Computational notebook: a minibinder against a polymer-forming cytoskeletal protein

The target is a polymer-forming cytoskeletal protein from Acidobacteriota; the sequence used here may be a single domain of it. Proteins of this family assemble into filaments in bacteria.

Target sequence: MIGGRKGGGTLNGFLDRGARFEGTLTFEDTFRIDGVLKGKVVTKNELIIGDGAAIDAEIHVGRLSVSGNVRGVIYARERVEVHAGARLQAEIHTPSLLVEDGAVIQGPVETGPQVGRAPGTASDPAIPAISVSPAPKKS

The binder is a minibinder of 85 residues.

Starting binder sequence: GLELSDNFSEEDRRAAERFAELLRREFGEDLEIEMSPEPLEDGTNFEIRIRRASEPEGEALFLFNREPGMTAEEFFERFLRNLRR

Co-folded model of the target and the binder:
């Protein structure tokens, strides 16, 4: 997180309002999205989706916090929090789900012990600390 | 260090250099910064990667859209504001 001065802590990432990304996003710490993402997100840690965000993705995370719009499939190994104002048109798999008053969820929800892994995967391959793979386009 | 892709204008390069100096002053002198623009229909996505030289696995990734007509100074001020929050 870039909150400290001189030699401070771990840098975090974010996708700002107005920015757009299509592809695969992989990271190890915390990442915040306030813009548009299409594709896939992979982390063992936390993804935060802000109230202006629009996500259309296959999401594999440890923890997910959502205040914006999400479509797709969510696998959260620890917890999903859906805050007021959030709108999810998504399939959700997680052992722990918290939904604030006013949130909207439209899709299947599976919860319980050991839920939160995509079917048929033993593990994702080892991936560098931060990696982006854009959608197919001419290089 | 600061690495800029070849498609930066002279004005934008100077603004990016001033910005990198401010970042190092506020967050530490061991920052390595890479900036790459990607033009879009309604602006330019900037991919900004920041890491500490001592912590190469601790890279941070920032994606910002610079609107048409926004000056480099306005763009980098917005970026700094988001980092400080």

Nobody has made or tested any binder described here; structures and outcomes alike are computed, and every effect on binding is a prediction.

The site on the target combines strand edges with flexible loops. Its strand residues include Gly13, Phe14 and Leu15, then Ala19, Arg20 and Phe21, with Phe31, Ile130 and Val132 further along. Loop residues Met1, Ile2, Leu11 and Asn12 add more nonpolar and polar surface, while Asp16 and Asp34 supply negative charge. The starting binder lays its strand 4, residues 60 to 65, along this site. Leu61 and Leu63 form backbone-to-backbone hydrogen bonds with the target's Phe14, and helix 2 adds a salt bridge from the binder's Arg78 to the target's Asp16. The starting binder is the first template, and each trial below is compared with the template of the moment.

Trial 1. The swap is phenylalanine 64 to tyrosine, in strand 4 of the binder. The binder bearing it is predicted to engage the target less tightly than the template does, so the template stays. In the template, Phe64 rests against the target's Asp16. The position of Tyr64 is not predicted with confidence, so its new contacts cannot be read. Tyrosine keeps the aromatic ring but adds a polar hydroxyl, which may be unwelcome here.

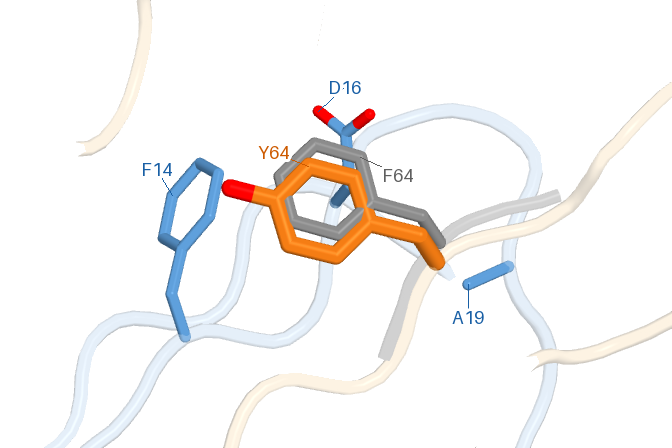
Close-up of phenylalanine 64 to tyrosine, with the old side chain gray, the new one orange and the target's Phe14, Asp16 and Ala19 blue. Here and below, any dashes link polar atoms that lie close in one sampled model; the text counts only contacts that most of the models share.

Trial 2. The swap is leucine 63 to glutamine, one residue earlier in strand 4. Relative to the template, it is predicted to make the binder a far poorer binder of the target, and the template stays. Leu63 bonds backbone to backbone with the target's Phe14 and Asp16, while its side chain packs against Leu15 and Phe21. The model cannot settle where Gln63 goes. A likely reason for the loss is that a polar amide replaces a nonpolar side chain facing nonpolar neighbors.

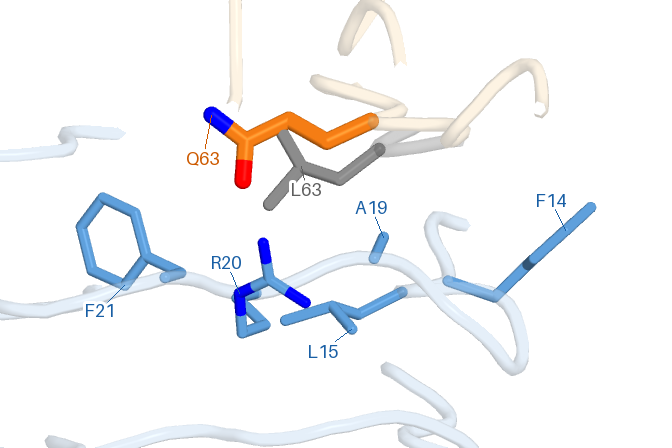
Close-up of leucine 63 to glutamine, with the variant laid onto the earlier design's pose, near the target's Phe14, Leu15, Ala19, Arg20 and Phe21.

Trial 3. Two swaps come together: proline 37 to alanine in strand 2, and phenylalanine 64 to arginine in strand 4. Our model estimates that the pair diminishes binding, and the template stays. Pro37 has no lasting contact with the target, whereas Phe64 lies against Asp16. Neither new residue is placed reliably. Arginine could in principle attract the negative Asp16, but any such gain does not show in the outcome, and the pair leaves the share of each swap unknown.

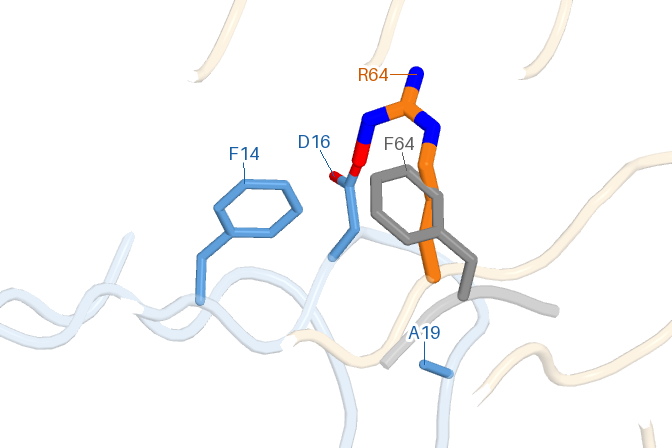
Close-up of phenylalanine 64 to arginine, with the target's Phe14, Asp16 and Ala19.

Trial 4. The swaps are glutamate 59 to aspartate, in the loop before strand 4, and leucine 61 to lysine, in the strand itself. The variant is predicted to be a weaker binder than the template, which stays. Glu59 only grazes the target's Ile130. Leu61 does more, packing on Ile130 and pairing its backbone with that of Phe14. The new contacts are too uncertain to interpret. Lysine's charge suits a nonpolar neighbor such as Ile130 poorly, which may contribute, though the aspartate cannot be ruled out as a cause.

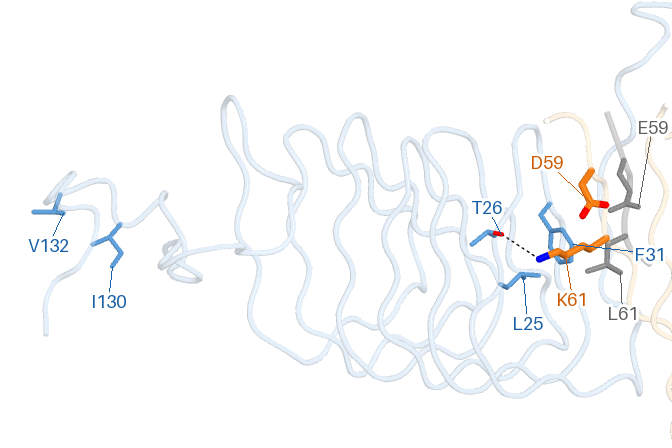
Close-up of leucine 61 to lysine and glutamate 59 to aspartate, with the target's Leu25, Thr26, Phe31, Ile130 and Val132.

Trial 5. The same two positions change again: glutamate 59 to alanine and leucine 61 to methionine. The binder bearing both is predicted to engage the target less tightly than the template does, and the template stays. Methionine is nonpolar like leucine, so loss of polarity match cannot be the explanation at position 61. Once more the variant has no reliable pose, and the contacts leave the result unexplained. Either swap, or both, could be responsible.

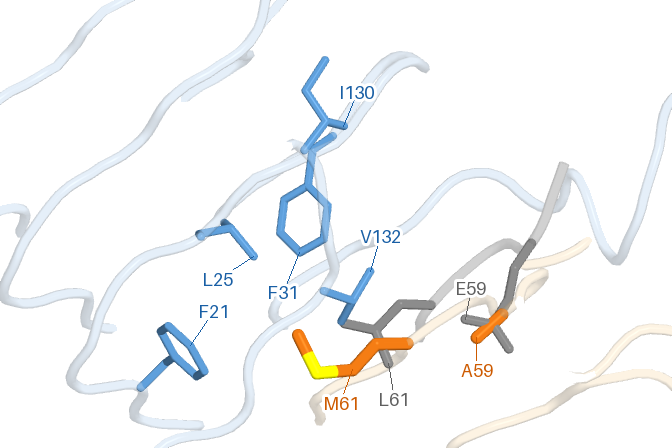
Close-up of leucine 61 to methionine and glutamate 59 to alanine, with the target's Phe21, Leu25, Phe31, Ile130 and Val132.

Trial 6. The swaps are asparagine 45 to glutamine, in strand 3, and arginine 84 to tyrosine, in helix 2. Relative to the template, the pair is predicted to make the binder a far better binder of the target, and this variant becomes the new template. Gln45 keeps what Asn45 had: packing on the target's Ala19 and a side-chain hydrogen bond to the backbone of Arg20. Position 84 has no lasting target contact before or after. The whole pose shifts, however. Leu61 gains a backbone pairing with Asn12 and packing on Val132, and the binder's Phe79 now packs on Phe14. In exchange, Asp42 loses its salt bridge with Arg20, Ala60 leaves Leu11 and Asn65 leaves Ala19. The added nonpolar contact may help, but the credit cannot be divided between the swaps.

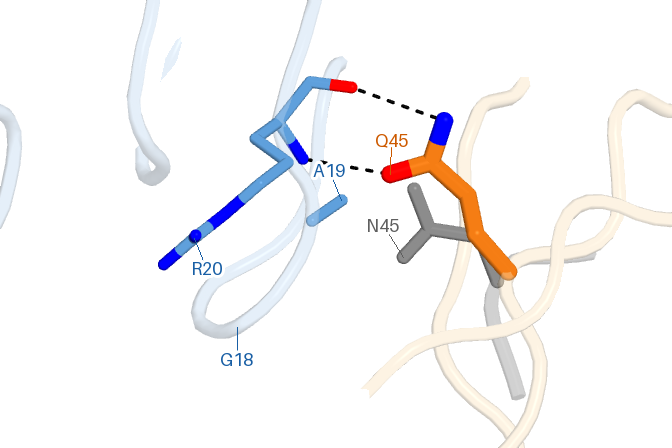
Close-up of asparagine 45 to glutamine, with the target's Gly18, Ala19 and Arg20.

Trial 7. The swap is phenylalanine 27 to tyrosine, in helix 1. Our model estimates that it leaves binding about unchanged, so the template stays. Both side chains pack on the target's Ile2. Nearby, Glu59 gains contact with Ile130 and Leu83 with Ile2, while Asn82 loses its hydrogen bond to Asp16. An aromatic ring against Ile2 seems to be enough here, with or without the hydroxyl.

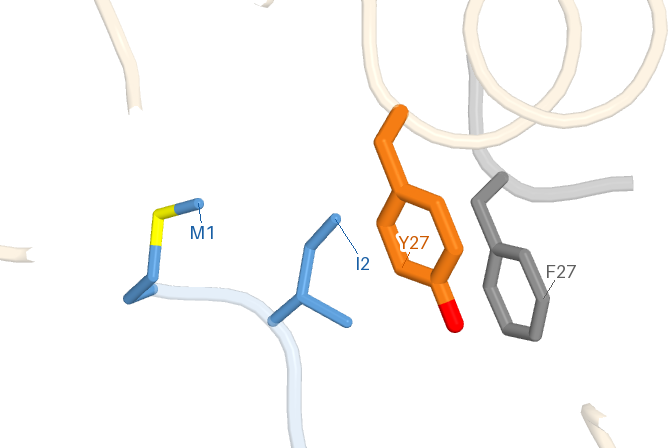
Close-up of phenylalanine 27 to tyrosine, with the target's Met1 and Ile2.

Trial 8. The swaps are leucine 40 to arginine, in a loop, and leucine 83 to tyrosine, in helix 2. The variant is predicted to be a stronger binder than the template, and it takes over as the template. Leu40 packs on the target's Arg20; Arg40 still does, and its side chain adds a hydrogen bond to the Arg20 backbone despite the two like charges sitting close together. Leu83 packs on Phe14, whereas Tyr83 turns to Met1, Ile2 and Leu11 and hydrogen-bonds to the backbone of Ile2. Both new side chains can pack and hydrogen-bond at once, which may be the advantage, but the trial does not separate them.

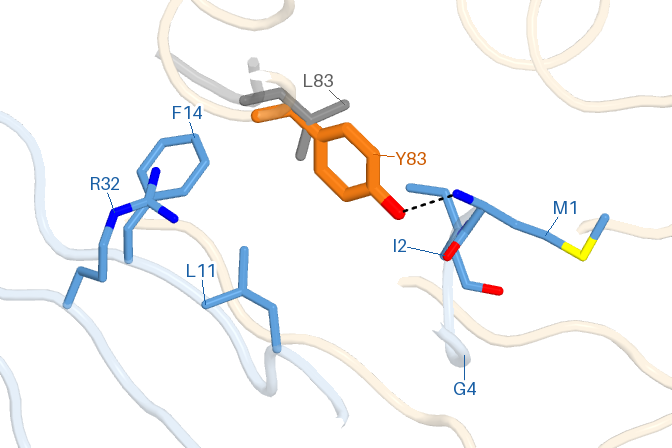
Close-up of leucine 83 to tyrosine, with the target's Met1, Ile2, Gly4, Leu11, Phe14 and Arg32.

Trial 9. The swaps are leucine 61 to isoleucine, in strand 4, and arginine 78 to glutamate, in helix 2. The binder bearing both is predicted to engage the target far less tightly than the template does, and the template stays. Arg78 holds a salt bridge with the target's Asp16 and a side-chain hydrogen bond to the backbone of Arg17. Glu78 instead brings a second negative charge close to Asp16, a probable source of repulsion. Ile61 keeps its backbone pairing with Phe14 but loses the one with Asn12, along with packing on Phe31 and Ile130. The pose also shifts, and the binder's Phe27, Ile50 and Tyr83 all leave Ile2. How much each swap costs is not resolved.

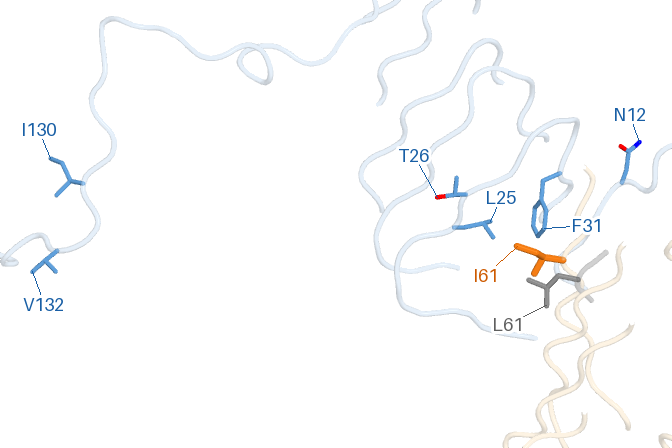
Close-up of leucine 61 to isoleucine, with the target's Asn12, Leu25, Thr26, Phe31, Ile130 and Val132.

Trial 10. The swaps are glutamate 57 to arginine, in a loop, and phenylalanine 62 to tryptophan, in strand 4. Relative to the template, they are predicted to make the binder a poorer binder of the target, and the template stays. Position 57 makes only a glancing contact with the target's Ala129, before and after. Phe62 packs on Ile2, Gly13 and Phe14, but Trp62 keeps only Phe14. Arg40 also drops its hydrogen bond to the Arg20 backbone, and Phe64 leaves Phe14. Tryptophan's greater bulk may fit less well, though the arginine changes at the same time.

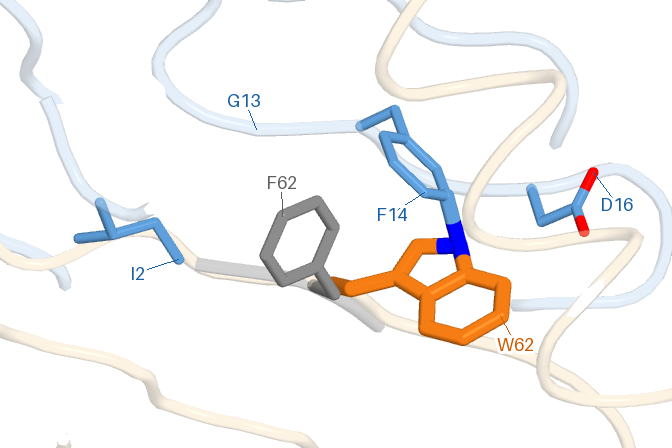
Close-up of phenylalanine 62 to tryptophan, with the target's Ile2, Gly13, Phe14 and Asp16.

Trial 11. The swaps are glutamate 59 to glutamine and arginine 85 to isoleucine, the latter at the binder's last residue. Our model estimates that the pair greatly diminishes binding, and the template stays. Arg85 forms a salt bridge with the target's Asp34 while lying near the like-charged Arg32. Ile85 has no charge to offer Asp34 and merely grazes Arg32. Gln59 trades packing on Ile130 for a backbone-to-backbone hydrogen bond with Ser133, and Leu61 loses Phe31. The lost salt bridge is a plausible cause, but not an isolated one.

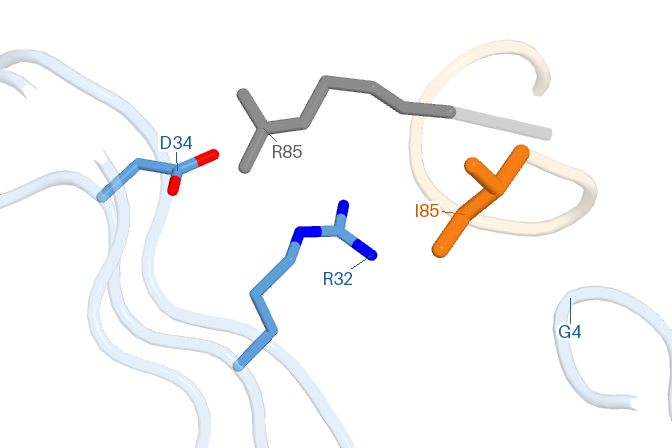
Close-up of arginine 85 to isoleucine, with the target's Gly4, Arg32 and Asp34.

Trial 12. The swap is phenylalanine 64 to methionine, in strand 4. The variant is predicted to be a far stronger binder than the template, and it becomes the new template. Phe64 packs on the target's Phe14 and Asp16, and Met64 packs on the same two residues. The contacts therefore do not account for the size of the gain. Methionine is nonpolar and more flexible than phenylalanine, so it may settle more easily against this surface, but that is only an inference.

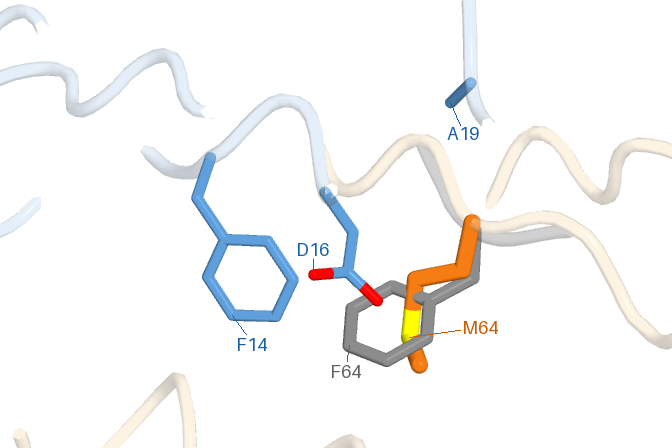
Close-up of phenylalanine 64 to methionine, with the target's Phe14, Asp16 and Ala19.

Trial 13. The swaps are alanine 60 to leucine, in strand 4, and arginine 85 to lysine, at the chain's end. The binder bearing both is predicted to engage the target about as tightly as the template does, so the template stays. Lys85 retains the salt bridge with the target's Asp34, as its positive charge allows, and packs on Arg32. Leu60 packs on Ile2, Gly3 and Asn12, where Ala60 has only light contacts. Meanwhile Phe62 loses Ile2, so the extra packing at position 60 may be offset nearby.

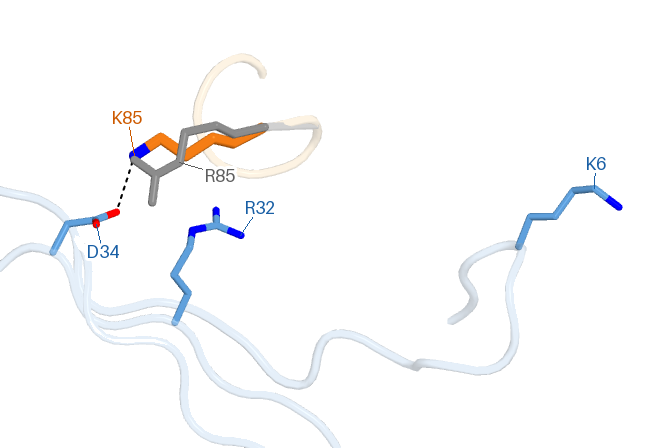
Close-up of arginine 85 to lysine, with the target's Lys6, Arg32 and Asp34.

Trial 14. The swap is arginine 52 to phenylalanine, in strand 3. Relative to the template, it is predicted to make the binder a roughly equivalent binder of the target, and the template stays. Arg52 lightly touches the target's Ile2 and Gly3, while Phe52 packs on Met1 and Ile2. Other contacts move too: Arg40 exchanges its hydrogen bond to the Arg20 backbone for one to the Gly18 backbone, Leu61 leaves Phe31 and Phe62 leaves Ile2. The new nonpolar contact may simply be balanced by these losses.

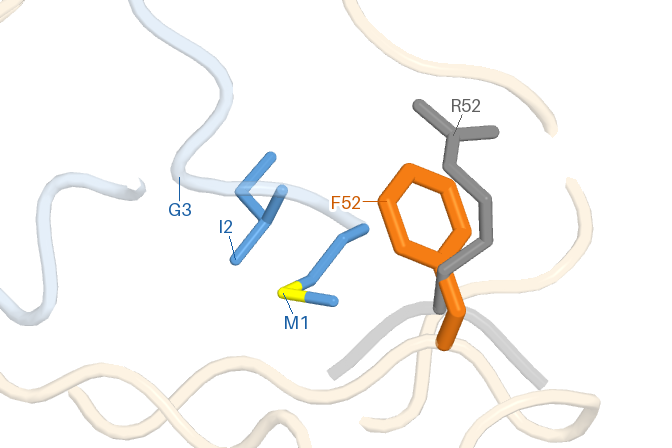
Close-up of arginine 52 to phenylalanine, with the target's Met1, Ile2 and Gly3.

Trial 15. The swap is phenylalanine 62 to arginine, in strand 4. Our model estimates that it greatly diminishes binding, and the template stays. Arg62 still packs on the target's Gly13 and Phe14, and its side chain gains a hydrogen bond to the backbone of Asn12, but contact with Ile2 is gone. Here the swap stands alone, so the predicted loss belongs to it. A charged side chain is probably a poor substitute for an aromatic ring beside Ile2 and Phe14, and the new hydrogen bond does not make up for it.

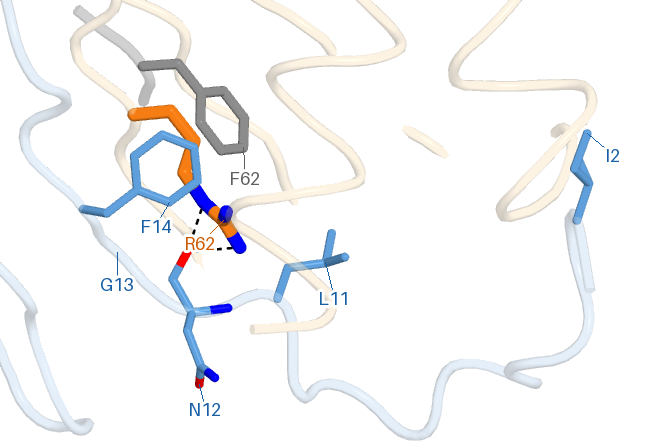
Close-up of phenylalanine 62 to arginine, with the target's Ile2, Leu11, Asn12, Gly13 and Phe14.

Trial 16. The swaps are leucine 61 to isoleucine, in strand 4, and asparagine 82 to proline, in helix 2. The variant is predicted to be a far weaker binder than the template, which stays. Ile61 keeps both backbone pairings, with the target's Asn12 and Phe14, and still packs on Ile130 and Val132, losing only Phe31. Pro82 still packs on Phe14 but gives up two hydrogen bonds, one from the Asn82 side chain to Asp16 and one from the residue's backbone to Arg32. Proline also tends to disrupt helices, so it is a reasonable suspect, though not a proven one. Arg40 loses its bond to the Arg20 backbone, and Phe62 loses Ile2.

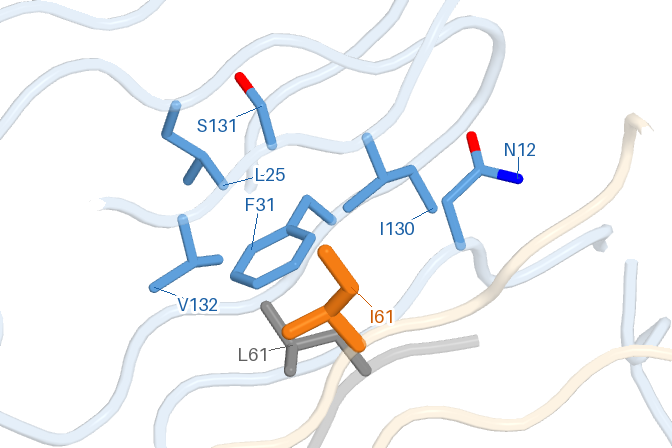
Close-up of leucine 61 to isoleucine, with the target's Asn12, Leu25, Phe31, Ile130, Ser131 and Val132.

Trial 17. The swaps are asparagine 65 to serine, at the end of strand 4, and phenylalanine 79 to threonine, in helix 2. The binder bearing both is predicted to engage the target far less tightly than the template does, and the template stays. Ser65 packs on the target's Gly18 and Ala19, which Asn65 only grazes. Phe79 packs on Phe14, but Thr79 has no lasting contact. The pose shifts, Phe62 and Tyr83 leave Ile2, and Asn82 loses its backbone hydrogen bond to Arg32. Losing a large aromatic side chain beside Phe14 is the likelier cause, although the swaps are not tested apart.

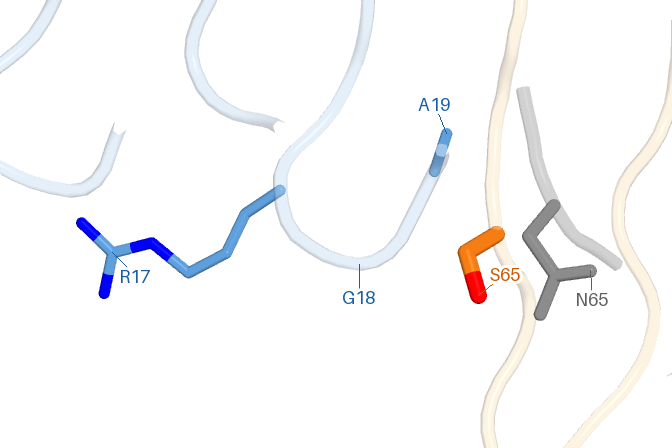
Close-up of asparagine 65 to serine, with the target's Arg17, Gly18 and Ala19.

Trial 18. The swaps are leucine 63 to isoleucine, in strand 4, and tyrosine 83 to leucine, in helix 2. Relative to the template, the pair is predicted to make the binder an about equivalent binder of the target, and the template stays. Ile63 keeps the backbone pairing with the target's Phe14 and Asp16 and the packing on Leu15 and Phe21, and adds Ala19. Leu83 leaves Ile2 and Leu11 for Gly3 and Phe14. Arg85 gains packing on Arg32, while Leu61 loses Phe31. Both replacements remain nonpolar, which probably explains why little changes.

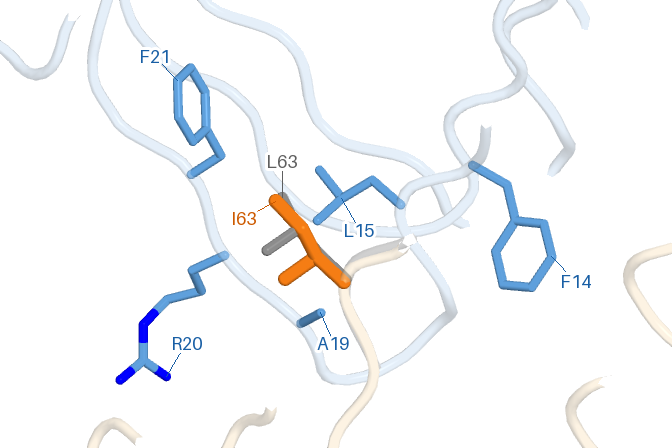
Close-up of leucine 63 to isoleucine, with the target's Phe14, Leu15, Ala19, Arg20 and Phe21.

The overall best design is the template set in trial 12. It carries Arg40, Gln45, Met64, Tyr83 and Tyr84, and is predicted to bind far better than the starting binder.

Final binder sequence: GLELSDNFSEEDRRAAERFAELLRREFGEDLEIEMSPEPREDGTQFEIRIRRASEPEGEALFLMNREPGMTAEEFFERFLRNYYR

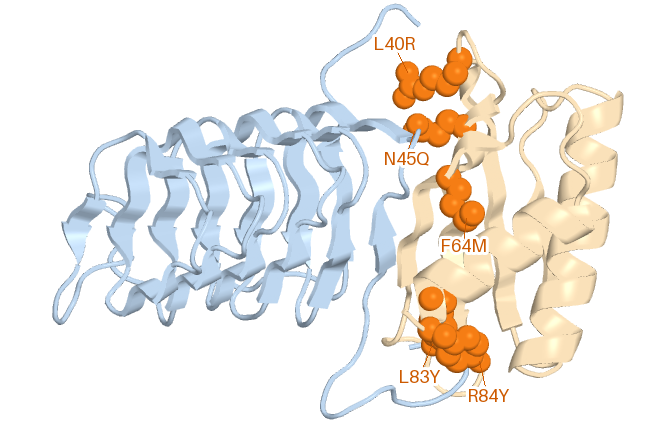
The whole final complex, with the target pale blue, the binder pale orange and the side chains that differ from the start shown as orange spheres.

What this target wants from a binder, as far as the predictions go, is first a well-packed strand 4. Position 63 favors a branched nonpolar side chain: leucine serves, isoleucine appears tolerated, and glutamine costs a great deal. Position 62 favors phenylalanine beside the target's Ile2 and Phe14; arginine is strongly disfavored, and tryptophan does worse in a paired trial. Position 64 favors methionine over phenylalanine, while tyrosine, and arginine in a pair, fare worse. At position 61 leucine is the safest choice, since lysine, methionine and isoleucine all appear only in losing pairs, so their own costs remain uncertain.

Helix 2 contributes both charge and packing. The predictions favor a positive residue at 78 facing the target's Asp16, and arginine or lysine at 85 facing Asp34. They also favor keeping Phe79 against Phe14 and Asn82 with its hydrogen bonds. The evidence against glutamate 78, isoleucine 85, threonine 79 and proline 82 comes from paired swaps, so it is suggestive rather than firm. Position 83 accepts tyrosine or, in a pair, leucine.

Around this core, Arg40 and Gln45 reach the backbone of the target's Arg20, though each arrives with a partner swap and neither earns separate credit. Positions 27 and 52 tolerate change, and leucine at 60 brings no clear gain. The main things to avoid are polar or charged side chains in the nonpolar part of strand 4, and negative charge near Asp16. A new contact alone is no guarantee: several swaps gain one and are still predicted to bind no better, or worse.